Swapping side chains on a nanobody against a SnoaL-like domain-containing protein

The target is a SnoaL-like domain-containing protein, modelled with this sequence: MSMHPPHTIAPSDLPQTITRYLRAHRDRDTATAVTAFTGDATVTDDGNTYQGATAIEQWLKRSATEFTFTIELTDAQQTDPTHYVVTHHLEGNFPGGSVDLRYRFSLRDDLIERLIIEP

The binder is a nanobody, numbered sequentially along its chain, and it starts as: QLQLQESGPGLVKPSETLSLTCTVSGGSISERGYYWGWIRQPPGKGLEWIGHILDGRITKYNPSLENRVTISVDTSKNQFSLKLSSVTAADTAVYYCARGGRTPLSPPHRGQGTLVTVSS

Folding the sequences together gives this model.
Amino acid sequence: MSMHPPHTIAPSDLPQTITRYLRAHRDRDTATAVTAFTGDATVTDDGNTYQGATAIEQWLKRSATEFTFTIELTDAQQTDPTHYVVTHHLEGNFPGGSVDLRYRFSLRDDLIERLIIEP
Amino acid sequence: QLQLQESGPGLVKPSETLSLTCTVSGGSISERGYYWGWIRQPPGKGLEWIGHILDGRITKYNPSLENRVTISVDTSKNQFSLKLSSVTAADTAVYYCARGGRTPLSPPHRGQGTLVTVSS
Repeated sequence: MSMHPPHTIAPSDLPQTITRYLRAHRDRDTATAVTAFTGDATVTDDGNTYQGATAIEQWLKRSATEFTFTIELTDAQQTDPTHYVVTHHLEGNFPGGSVDLRYRFSLRDDLIERLIIEP
Repeated sequence: QLQLQESGPGLVKPSETLSLTCTVSGGSISERGYYWGWIRQPPGKGLEWIGHILDGRITKYNPSLENRVTISVDTSKNQFSLKLSSVTAADTAVYYCARGGRTPLSPPHRGQGTLVTVSS
């Protein structure tokens, strides 16, 4: 009864909901990005939690107005059938200038029910 | 709960040095993994990052201001400060001290802000 070990997958093998979210976020399309979440979803960004679609939409809008940065997907892993970890490298005008972020997705019914973002 | 409070003169004469202090309560400026810094908003304009200090020692400043800015910490008072030299009217703004997390995807925790006017 070993746990399902993490394994690397190609970005093209990510669930469509995750790729829809990542593309919409890159394109600053907050309306499309919000559709990737369940109605009761949470996003935790560096320890700050946003509950439900309204809070998530406001979080998405604020990130688009404070900093400019590029985002490059550098790794994708599946840890079990409904959990994924996607790593991005960001560079931009924010404090520190660059950072690697891990996006931990938990899916329910092919939608994102929890997203945790952390370095 | 973390609170940040700006203090310092609200009026500064041109060519002088703007000096502000941020007092931190409900958290420690020595806590690793956080950026402690300053942001300003000139009248009618967007927010402008001034600079920050990481872990009390690693500074990074906005290149447009770096010749005139110094950010420093006083861990014994749980405070950090901003000095901006040779000010002009263009430096009139609401100044905020802030604690930034390790991602650019959320806004930093900011103080209430203090208006600094540069005027003779």

All structures and binding effects described here are inferred by computation, not observed in an experiment.

Step 1 tries H52I in the binder's CDR2, and predicted binding rises sharply over the starting design. The histidine rests against P95, in a loop of the target, and the isoleucine keeps that partner. Nearby, binder W49 gains contact with target G97, and binder K60 forms a hydrogen bond to the backbone of target G96. A nonpolar side chain suits a proline ring and may help this loop settle against the binder. The variant becomes the incumbent, the best design so far and the base for further swaps.

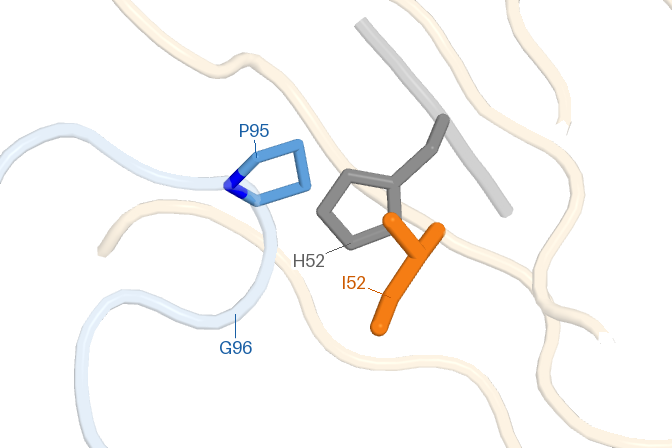
H52I is shown beside target P95 and G96, with the old side chain gray, the new one orange and target residues blue. These views use one predicted model apiece and draw its polar contacts as dashes; only those that persist from model to model count as bonds in the text.

Step 2 combines Y35R in CDR1 with G100L, L105S and P108G in CDR3. Versus the incumbent, this variant is predicted to be the stronger binder. The new L100 reaches target P95, where glycine had no lasting contact, while R35 only grazes the proline that the tyrosine lay against. At binder position 105, serine gives up the leucine's contacts with target F69, L101 and I117, stays beside W59 and S63, and hydrogen-bonds to D45. Binder position 108 lets go of target E66 and F67, which framework residue L47 picks up. No swap can be credited alone, and all four pass into the new incumbent.

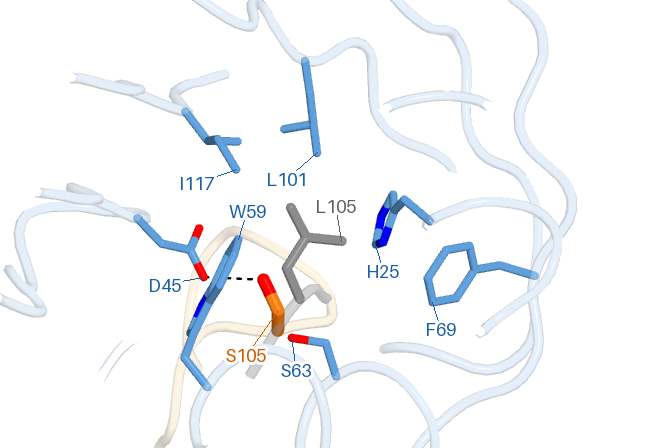
L105S is shown among target H25, D45, W59, S63, F69, L101 and I117.

Step 3 makes S105T, after which modelled binding is reduced. Threonine keeps the serine's hydrogen bond to target D45 and its contacts with W59 and S63, and binder I52 additionally meets target G96. The extra methyl group may be awkward here, but the contacts do not explain the loss. The incumbent keeps its serine.

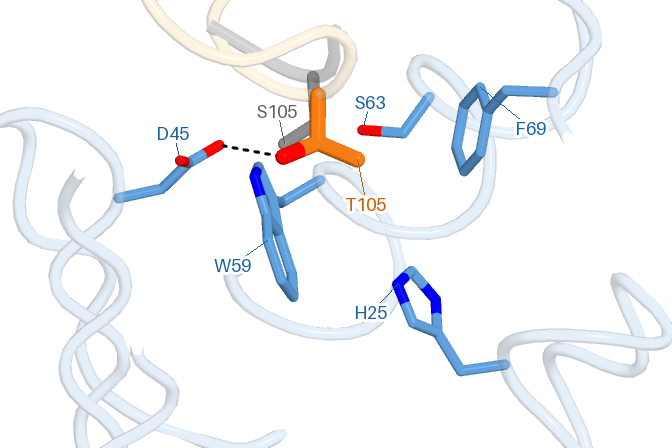
S105T is shown with target H25, D45, W59, S63 and F69.

Step 4, G101T in CDR3, is predicted to leave the nanobody less able to bind. Both glycine and threonine only brush target D46, so the differences lie further along the loop: binder S105 loses target S63, and binder S106 loses its hydrogen bond and packing with target D46. Glycine allows backbone shapes that a branched residue resists, and the loop may depend on that freedom. The swap is dropped.

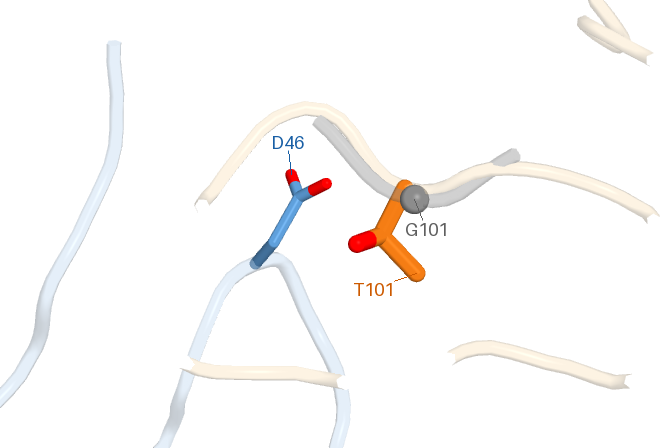
G101T is shown next to target D46.

Step 5 makes K60P in CDR2, and in the model it performs about on par with the incumbent. The lysine's hydrogen bond to the backbone of target G96 gives way to a glancing contact, and binder S106 loses its backbone hydrogen bond to target D45. Apparently not every hydrogen bond in a structure adds much, perhaps because water can satisfy the same groups. With nothing clearly gained, the incumbent keeps K60.

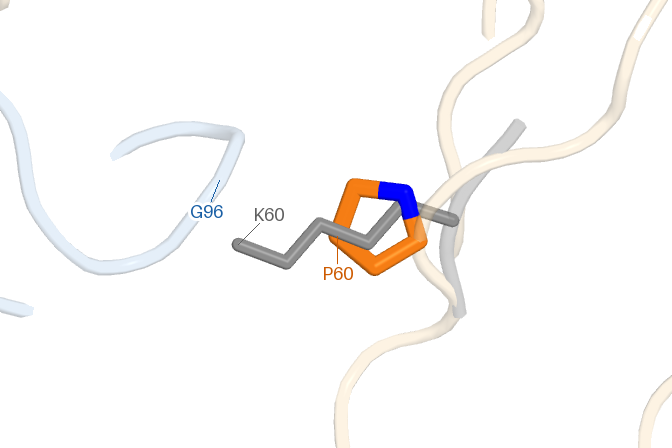
K60P is shown next to target G96.

Step 6 pairs R102Y with S105E, and one would expect this variant to bind far more weakly than the incumbent. Binder R102 holds target D46 through a salt bridge and a backbone hydrogen bond, whereas tyrosine retains only the contact with target P119. Binder T103 also slips off D46. The glutamate at 105 leaves target D45, hydrogen-bonds to H25 and, through its backbone, to R62, and touches F69. Losing the grip on D46 is a plausible cause, though the two swaps cannot be separated. Neither is kept.

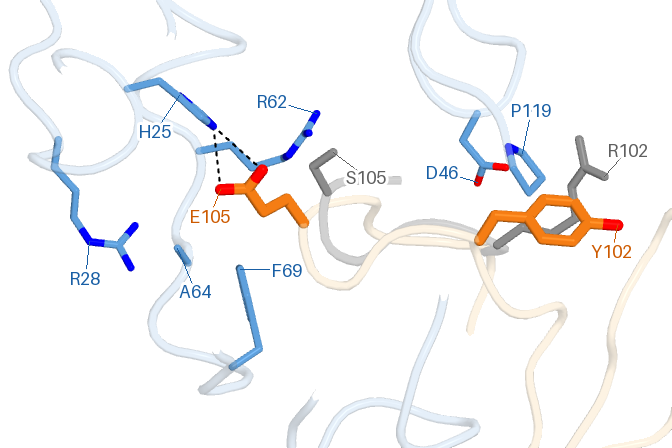
S105E and R102Y are shown with target H25, R28, D46, R62, F69 and P119.

Step 7 tries R35Y, I52H, L100G and S105L, and computed binding drops steeply. In the incumbent, the first three positions gather around target P95, and the fourth hydrogen-bonds to target D45. The variant cannot be placed reliably on the target, so there are no new contacts to interpret. Its sequence is the starting design plus P108G, which suggests that this glycine alone does not account for the earlier gains. The incumbent stands.

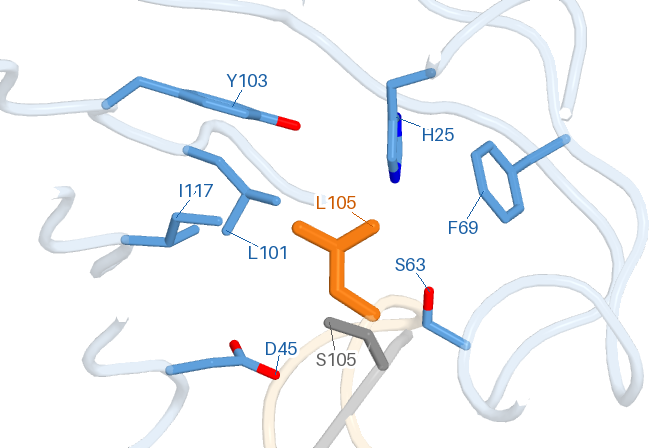
S105L is shown with target H25, D45, S63, F69, L101, Y103 and I117.

Step 8 makes P104L in CDR3, and versus the incumbent it is predicted to be much the weaker binder. The proline nestles against a hydrophobic cluster of target F69, L90 and F94. Leucine keeps the phenylalanines but misses L90. The binder gains some contact around target P95 and G96, yet loses hydrogen bonds from its W49 to target F94 and from its S106 to target D45. Since leucine is also nonpolar, what matters is probably proline's compact shape or its restraint on the backbone. P104 stays.

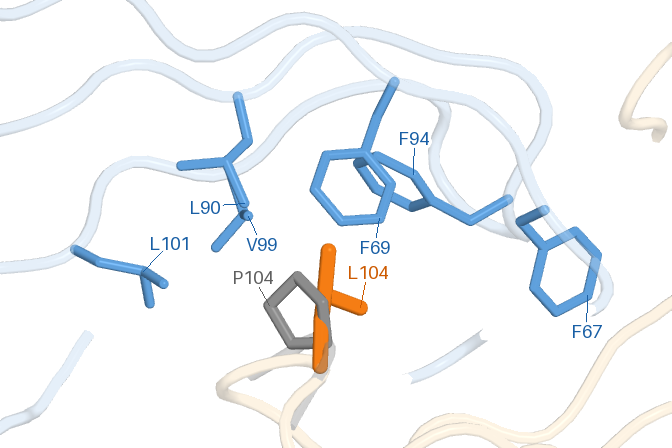
P104L is shown against target F67, F69, L90, F94, V99 and L101.

Step 9 brings I52W, K60E, L100W and S105V, after which predicted binding is reduced. Both tryptophans still lie against target P95, but the glutamate loses the lysine's bond to target G96, as it has no side-chain donor to offer a backbone carbonyl. Valine cannot replace the serine's bond to target D45 and instead meets F69, L90 and F94. The whole binder shifts, and its W49 comes away from target F94 and G96. New backbone hydrogen bonds from CDR3 to target D46 seem not to make up for this, and all four swaps are set aside.

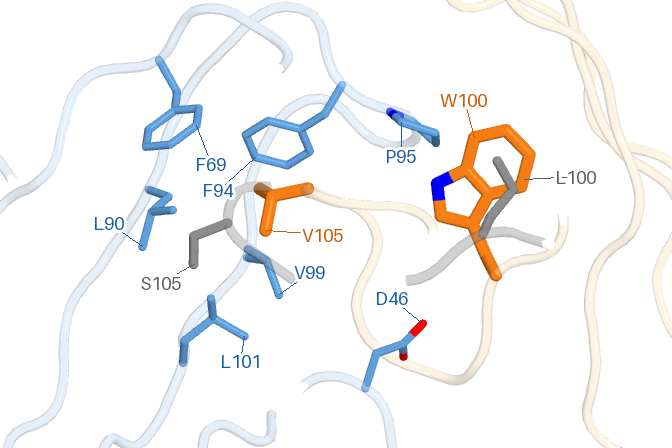
S105V and L100W are shown near target D46, F69, L90, F94 and P95, with the old binder laid onto the new pose.

Step 10 combines I52T, P104W, S105I and S106H, which are expected to leave the nanobody far less able to bind. No trustworthy arrangement of the complex emerges. In the incumbent, binder residues 104 to 106 link the target's hydrophobic cluster to its acidic D45 and D46, while binder I52 meets target P95. Enlarging three neighbouring loop residues may spoil their fit, but blame cannot be assigned to any one swap. None goes forward.

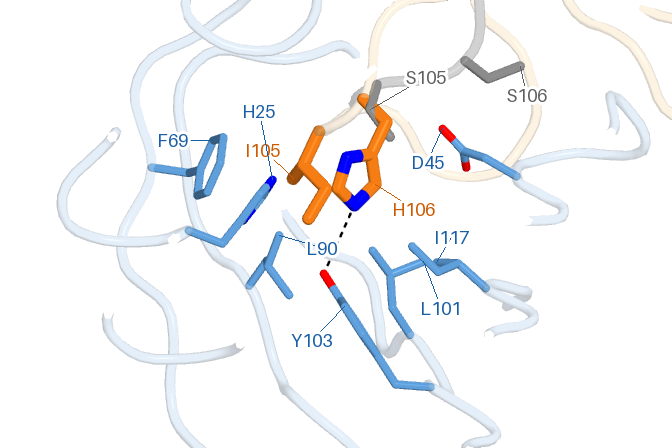
S105I and S106H are shown with target H25, D45, F69, L90, L101, Y103 and I117.

Step 11 pairs I52H with S105L, and in the model the variant performs far worse than the incumbent. Histidine still touches target P95. Leucine gives up the serine's hydrogen bond to target D45, lies against H25 and F69, and bonds through its backbone to S63. The binder changes position, losing the hydrogen bonds from its W49 and K60 to the backbone of target F94 and G96. The new packing may come at the price of a poorer seat on that target loop. The incumbent is retained.

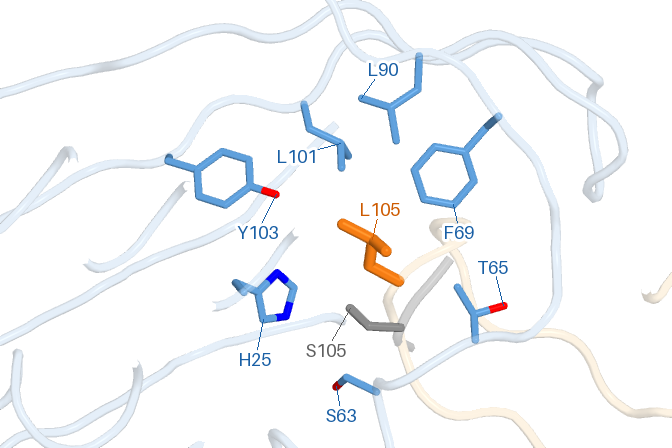
S105L is shown among target H25, S63, T65, F69, L90, L101 and Y103.

Step 12 tries R102D with S106F, and binding falls sharply, according to the model. Aspartate at 102 keeps the backbone hydrogen bond to target D46, but the salt bridge becomes a close approach of negative charges. Phenylalanine at 106 abandons the serine's bonds to target D45 and D46 and turns to E66, which loses its salt bridge with binder R110. Both swaps remove partners of the target's acidic pair, so either could be costly. Both are discarded.

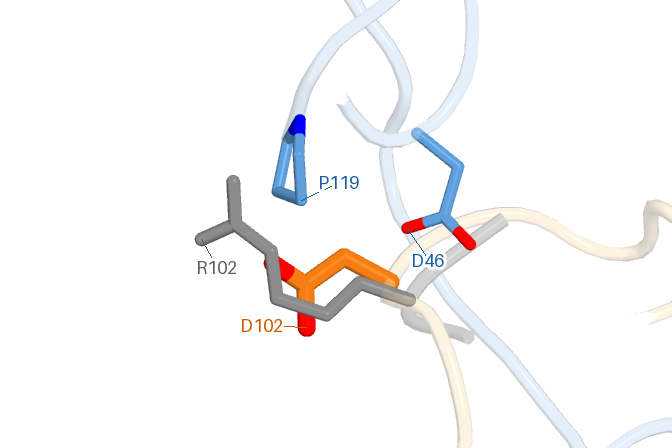
R102D is shown with target D46 and P119.

Step 13 makes R102H, T103A, P104W and P107I, and versus the incumbent this is predicted to be a much weaker binder. The nanobody shifts and CDR3 finds new partners. Its H102 leaves target D46 for D45, its A103 moves to target F69 and F94, and its I107 meets target F67. The tryptophan reaches target H25, F69, I71 and L90 and hydrogen-bonds to target Y103. Meanwhile binder S105 and S106 lose their bonds to the acidic pair. Extensive packing by a large side chain seems not to compensate for a dismantled polar network, and the incumbent remains.

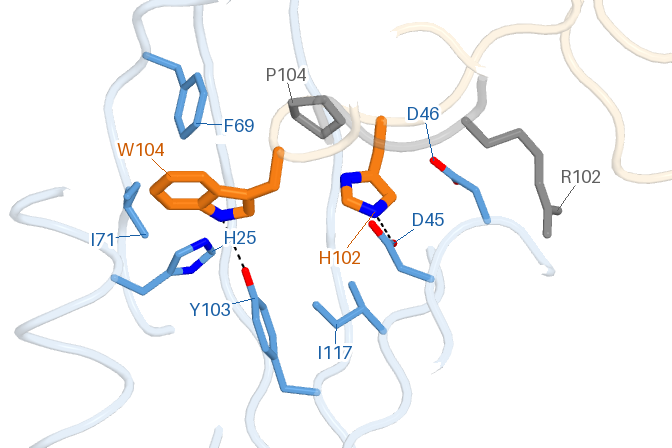
P104W and R102H are shown with target H25, D45, D46, F69, I71, Y103 and I117.

Step 14 makes T103K, after which computed binding is greatly reduced. The threonine hydrogen-bonds to D45, on a target strand, while touching target D46 and L101. Lysine forms a salt bridge with D45, which looks attractive in isolation, but binder S105 and S106 both lose their hydrogen bonds to that same aspartate. The long charged chain also lies against nonpolar target L101 and I117. It probably disrupts more than it supplies, and it is not kept.

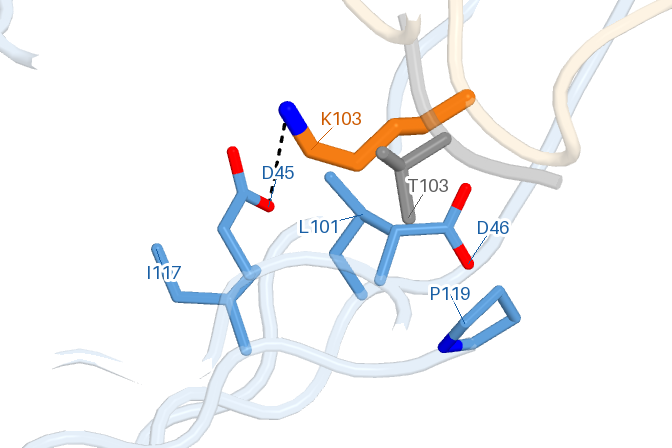
T103K is shown with target D45, D46, L101, I117 and P119.

Step 15, T103V, is predicted to leave the nanobody far less able to bind. Valine is nearly the same shape as threonine, with a methyl in place of the hydroxyl, so the comparison is unusually clean. Contact with target D46 and L101 survives and extends to P119, but the hydrogen bond to D45 disappears, as does the one from the backbone of binder S106. Together with the lysine result, this suggests that the position needs both small size and a hydrogen-bonding group. T103 stays.

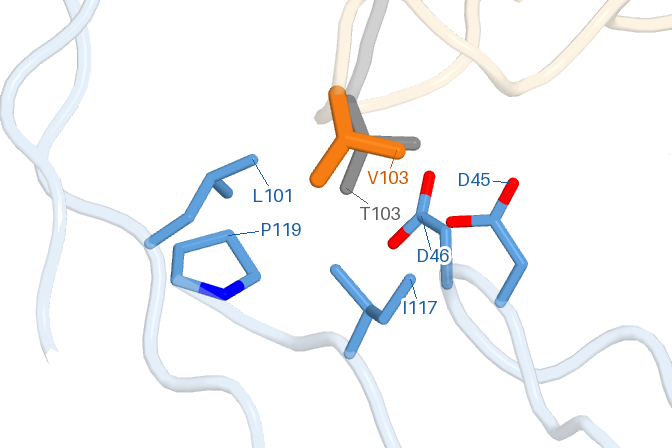
T103V is shown with target D45, D46, L101, I117 and P119.

Step 16 combines R35G, G101P, P104K and P107N, and the modelled variant performs far worse than the incumbent. Its placement on the target is too uncertain to read. Of the replaced residues, only binder P104 makes substantial contact in the incumbent. Putting a charge beside target F69, L90 and F94 could be harmful, as could moving prolines around within CDR3, but these remain guesses. The swaps are dropped.

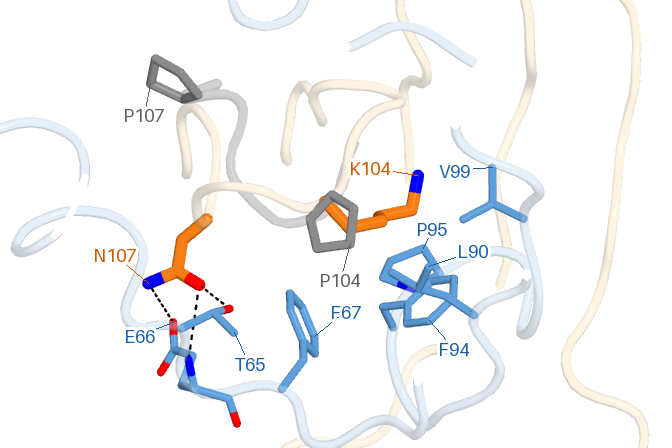
P104K and P107N are shown with target T65, E66, F67, L90, F94, P95 and V99.

Step 17 brings R102E, T103S, P104L and P107F, and one would expect much weaker binding than the incumbent's. Again the model settles on no dependable complex. Glutamate puts a negative charge where arginine paired with target D46, and P104L has already fared badly alone. The effects of T103S, and of replacing a proline that only skims target N48 and Y50, cannot be told apart from these. The incumbent is unchanged.

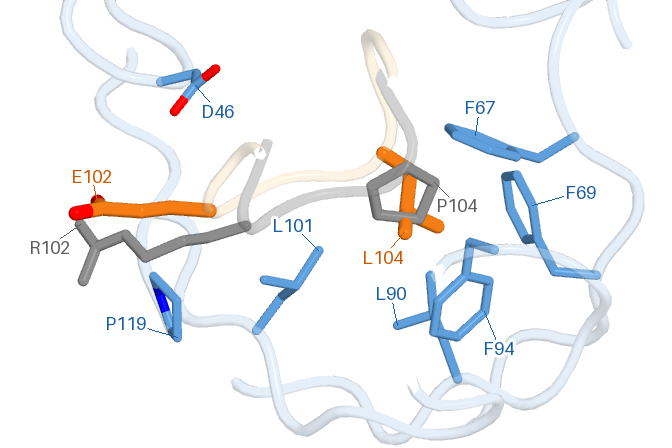
P104L and R102E are shown with target D46, F67, F69, L90, F94, L101 and P119.

Step 18 tries I52H with S105D, and predicted binding rises sharply. Aspartate gives up the serine's bond to target D45 but forms a salt bridge with R28 and a hydrogen bond to H25. Its backbone bonds to target W59 and R62, and it stays against W59 and S63. The histidine leaves target P95 and only grazes G96, while binder R35 closes onto P95. In the framework, I39 meets target F67 and L47 makes a backbone hydrogen bond with target E66, although W49 loses its bond to target F94.

This variant differs from that of step 11 only at binder position 105, so with H52 present the predictions strongly prefer aspartate to leucine. Pairing with target R28 is a likely reason. The longer glutamate of step 6 made no such salt bridge, though it came alongside R102Y. Whether the histidine itself helps is unresolved. Both swaps enter the new incumbent.

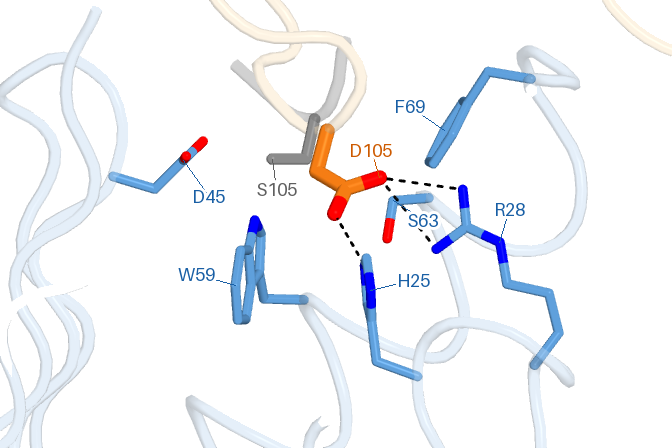
S105D is shown among target H25, R28, D45, W59, S63 and F69.

Step 19 pairs R102H with T103A, and versus the new incumbent this is predicted to be much the weaker binder. The variant has no reliably modelled position on the target. The swaps remove the arginine that pairs with target D46 and the hydroxyl that bonds to target D45, and D105 apparently cannot make up for their joint loss. Neither is kept.

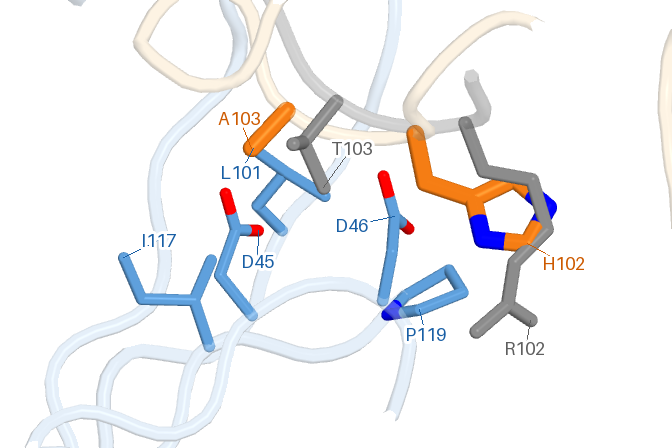
R102H and T103A are shown with target D45, D46, L101, I117 and P119.

The best design overall is the incumbent from step 18. It differs from the start by Y35R, G100L, L105D and P108G, with position 52 back at histidine. Its interface is modelled with confidence, and it is predicted to bind far better than the starting design.

Its sequence is: QLQLQESGPGLVKPSETLSLTCTVSGGSISERGYRWGWIRQPPGKGLEWIGHILDGRITKYNPSLENRVTISVDTSKNQFSLKLSSVTAADTAVYYCARLGRTPDSPGHRGQGTLVTVSS

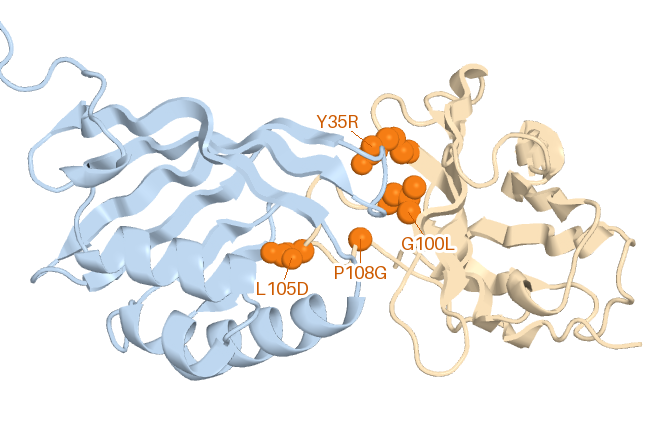
The whole final complex is shown with the target pale blue, the binder pale orange and the side chains that differ from the start as orange spheres.

Against this target, the predictions favor an interface carried by binder positions 102 to 106. They favor arginine at 102 to pair with target D46, threonine at 103 to offer a compact hydroxyl to target D45, and proline at 104 to fit against target F69, L90 and F94. At 105 they favor aspartate, whose short acidic side chain meets target H25 and R28. Serine at 106 hydrogen-bonds to target D46, though it is never varied alone.

Around this core, the favored design covers the target's loop from N93 to G97 with binder R35, W49 and L100, and meets target E66 and F67 with framework I39, L47 and R110. The separate worth of these contacts is untested. The preference at binder position 52 seems to depend on the rest of the sequence, and position 60 tolerates proline.

The predictions disfavor removing or reversing the charge at binder position 102, putting valine or lysine at 103, enlarging 104, and replacing the glycine at 101, although the evidence at 102 comes only from combined swaps. Above all, they disfavor buying extra hydrophobic contact, or even a new salt bridge, at the cost of the loop's wider polar network with target D45 and D46.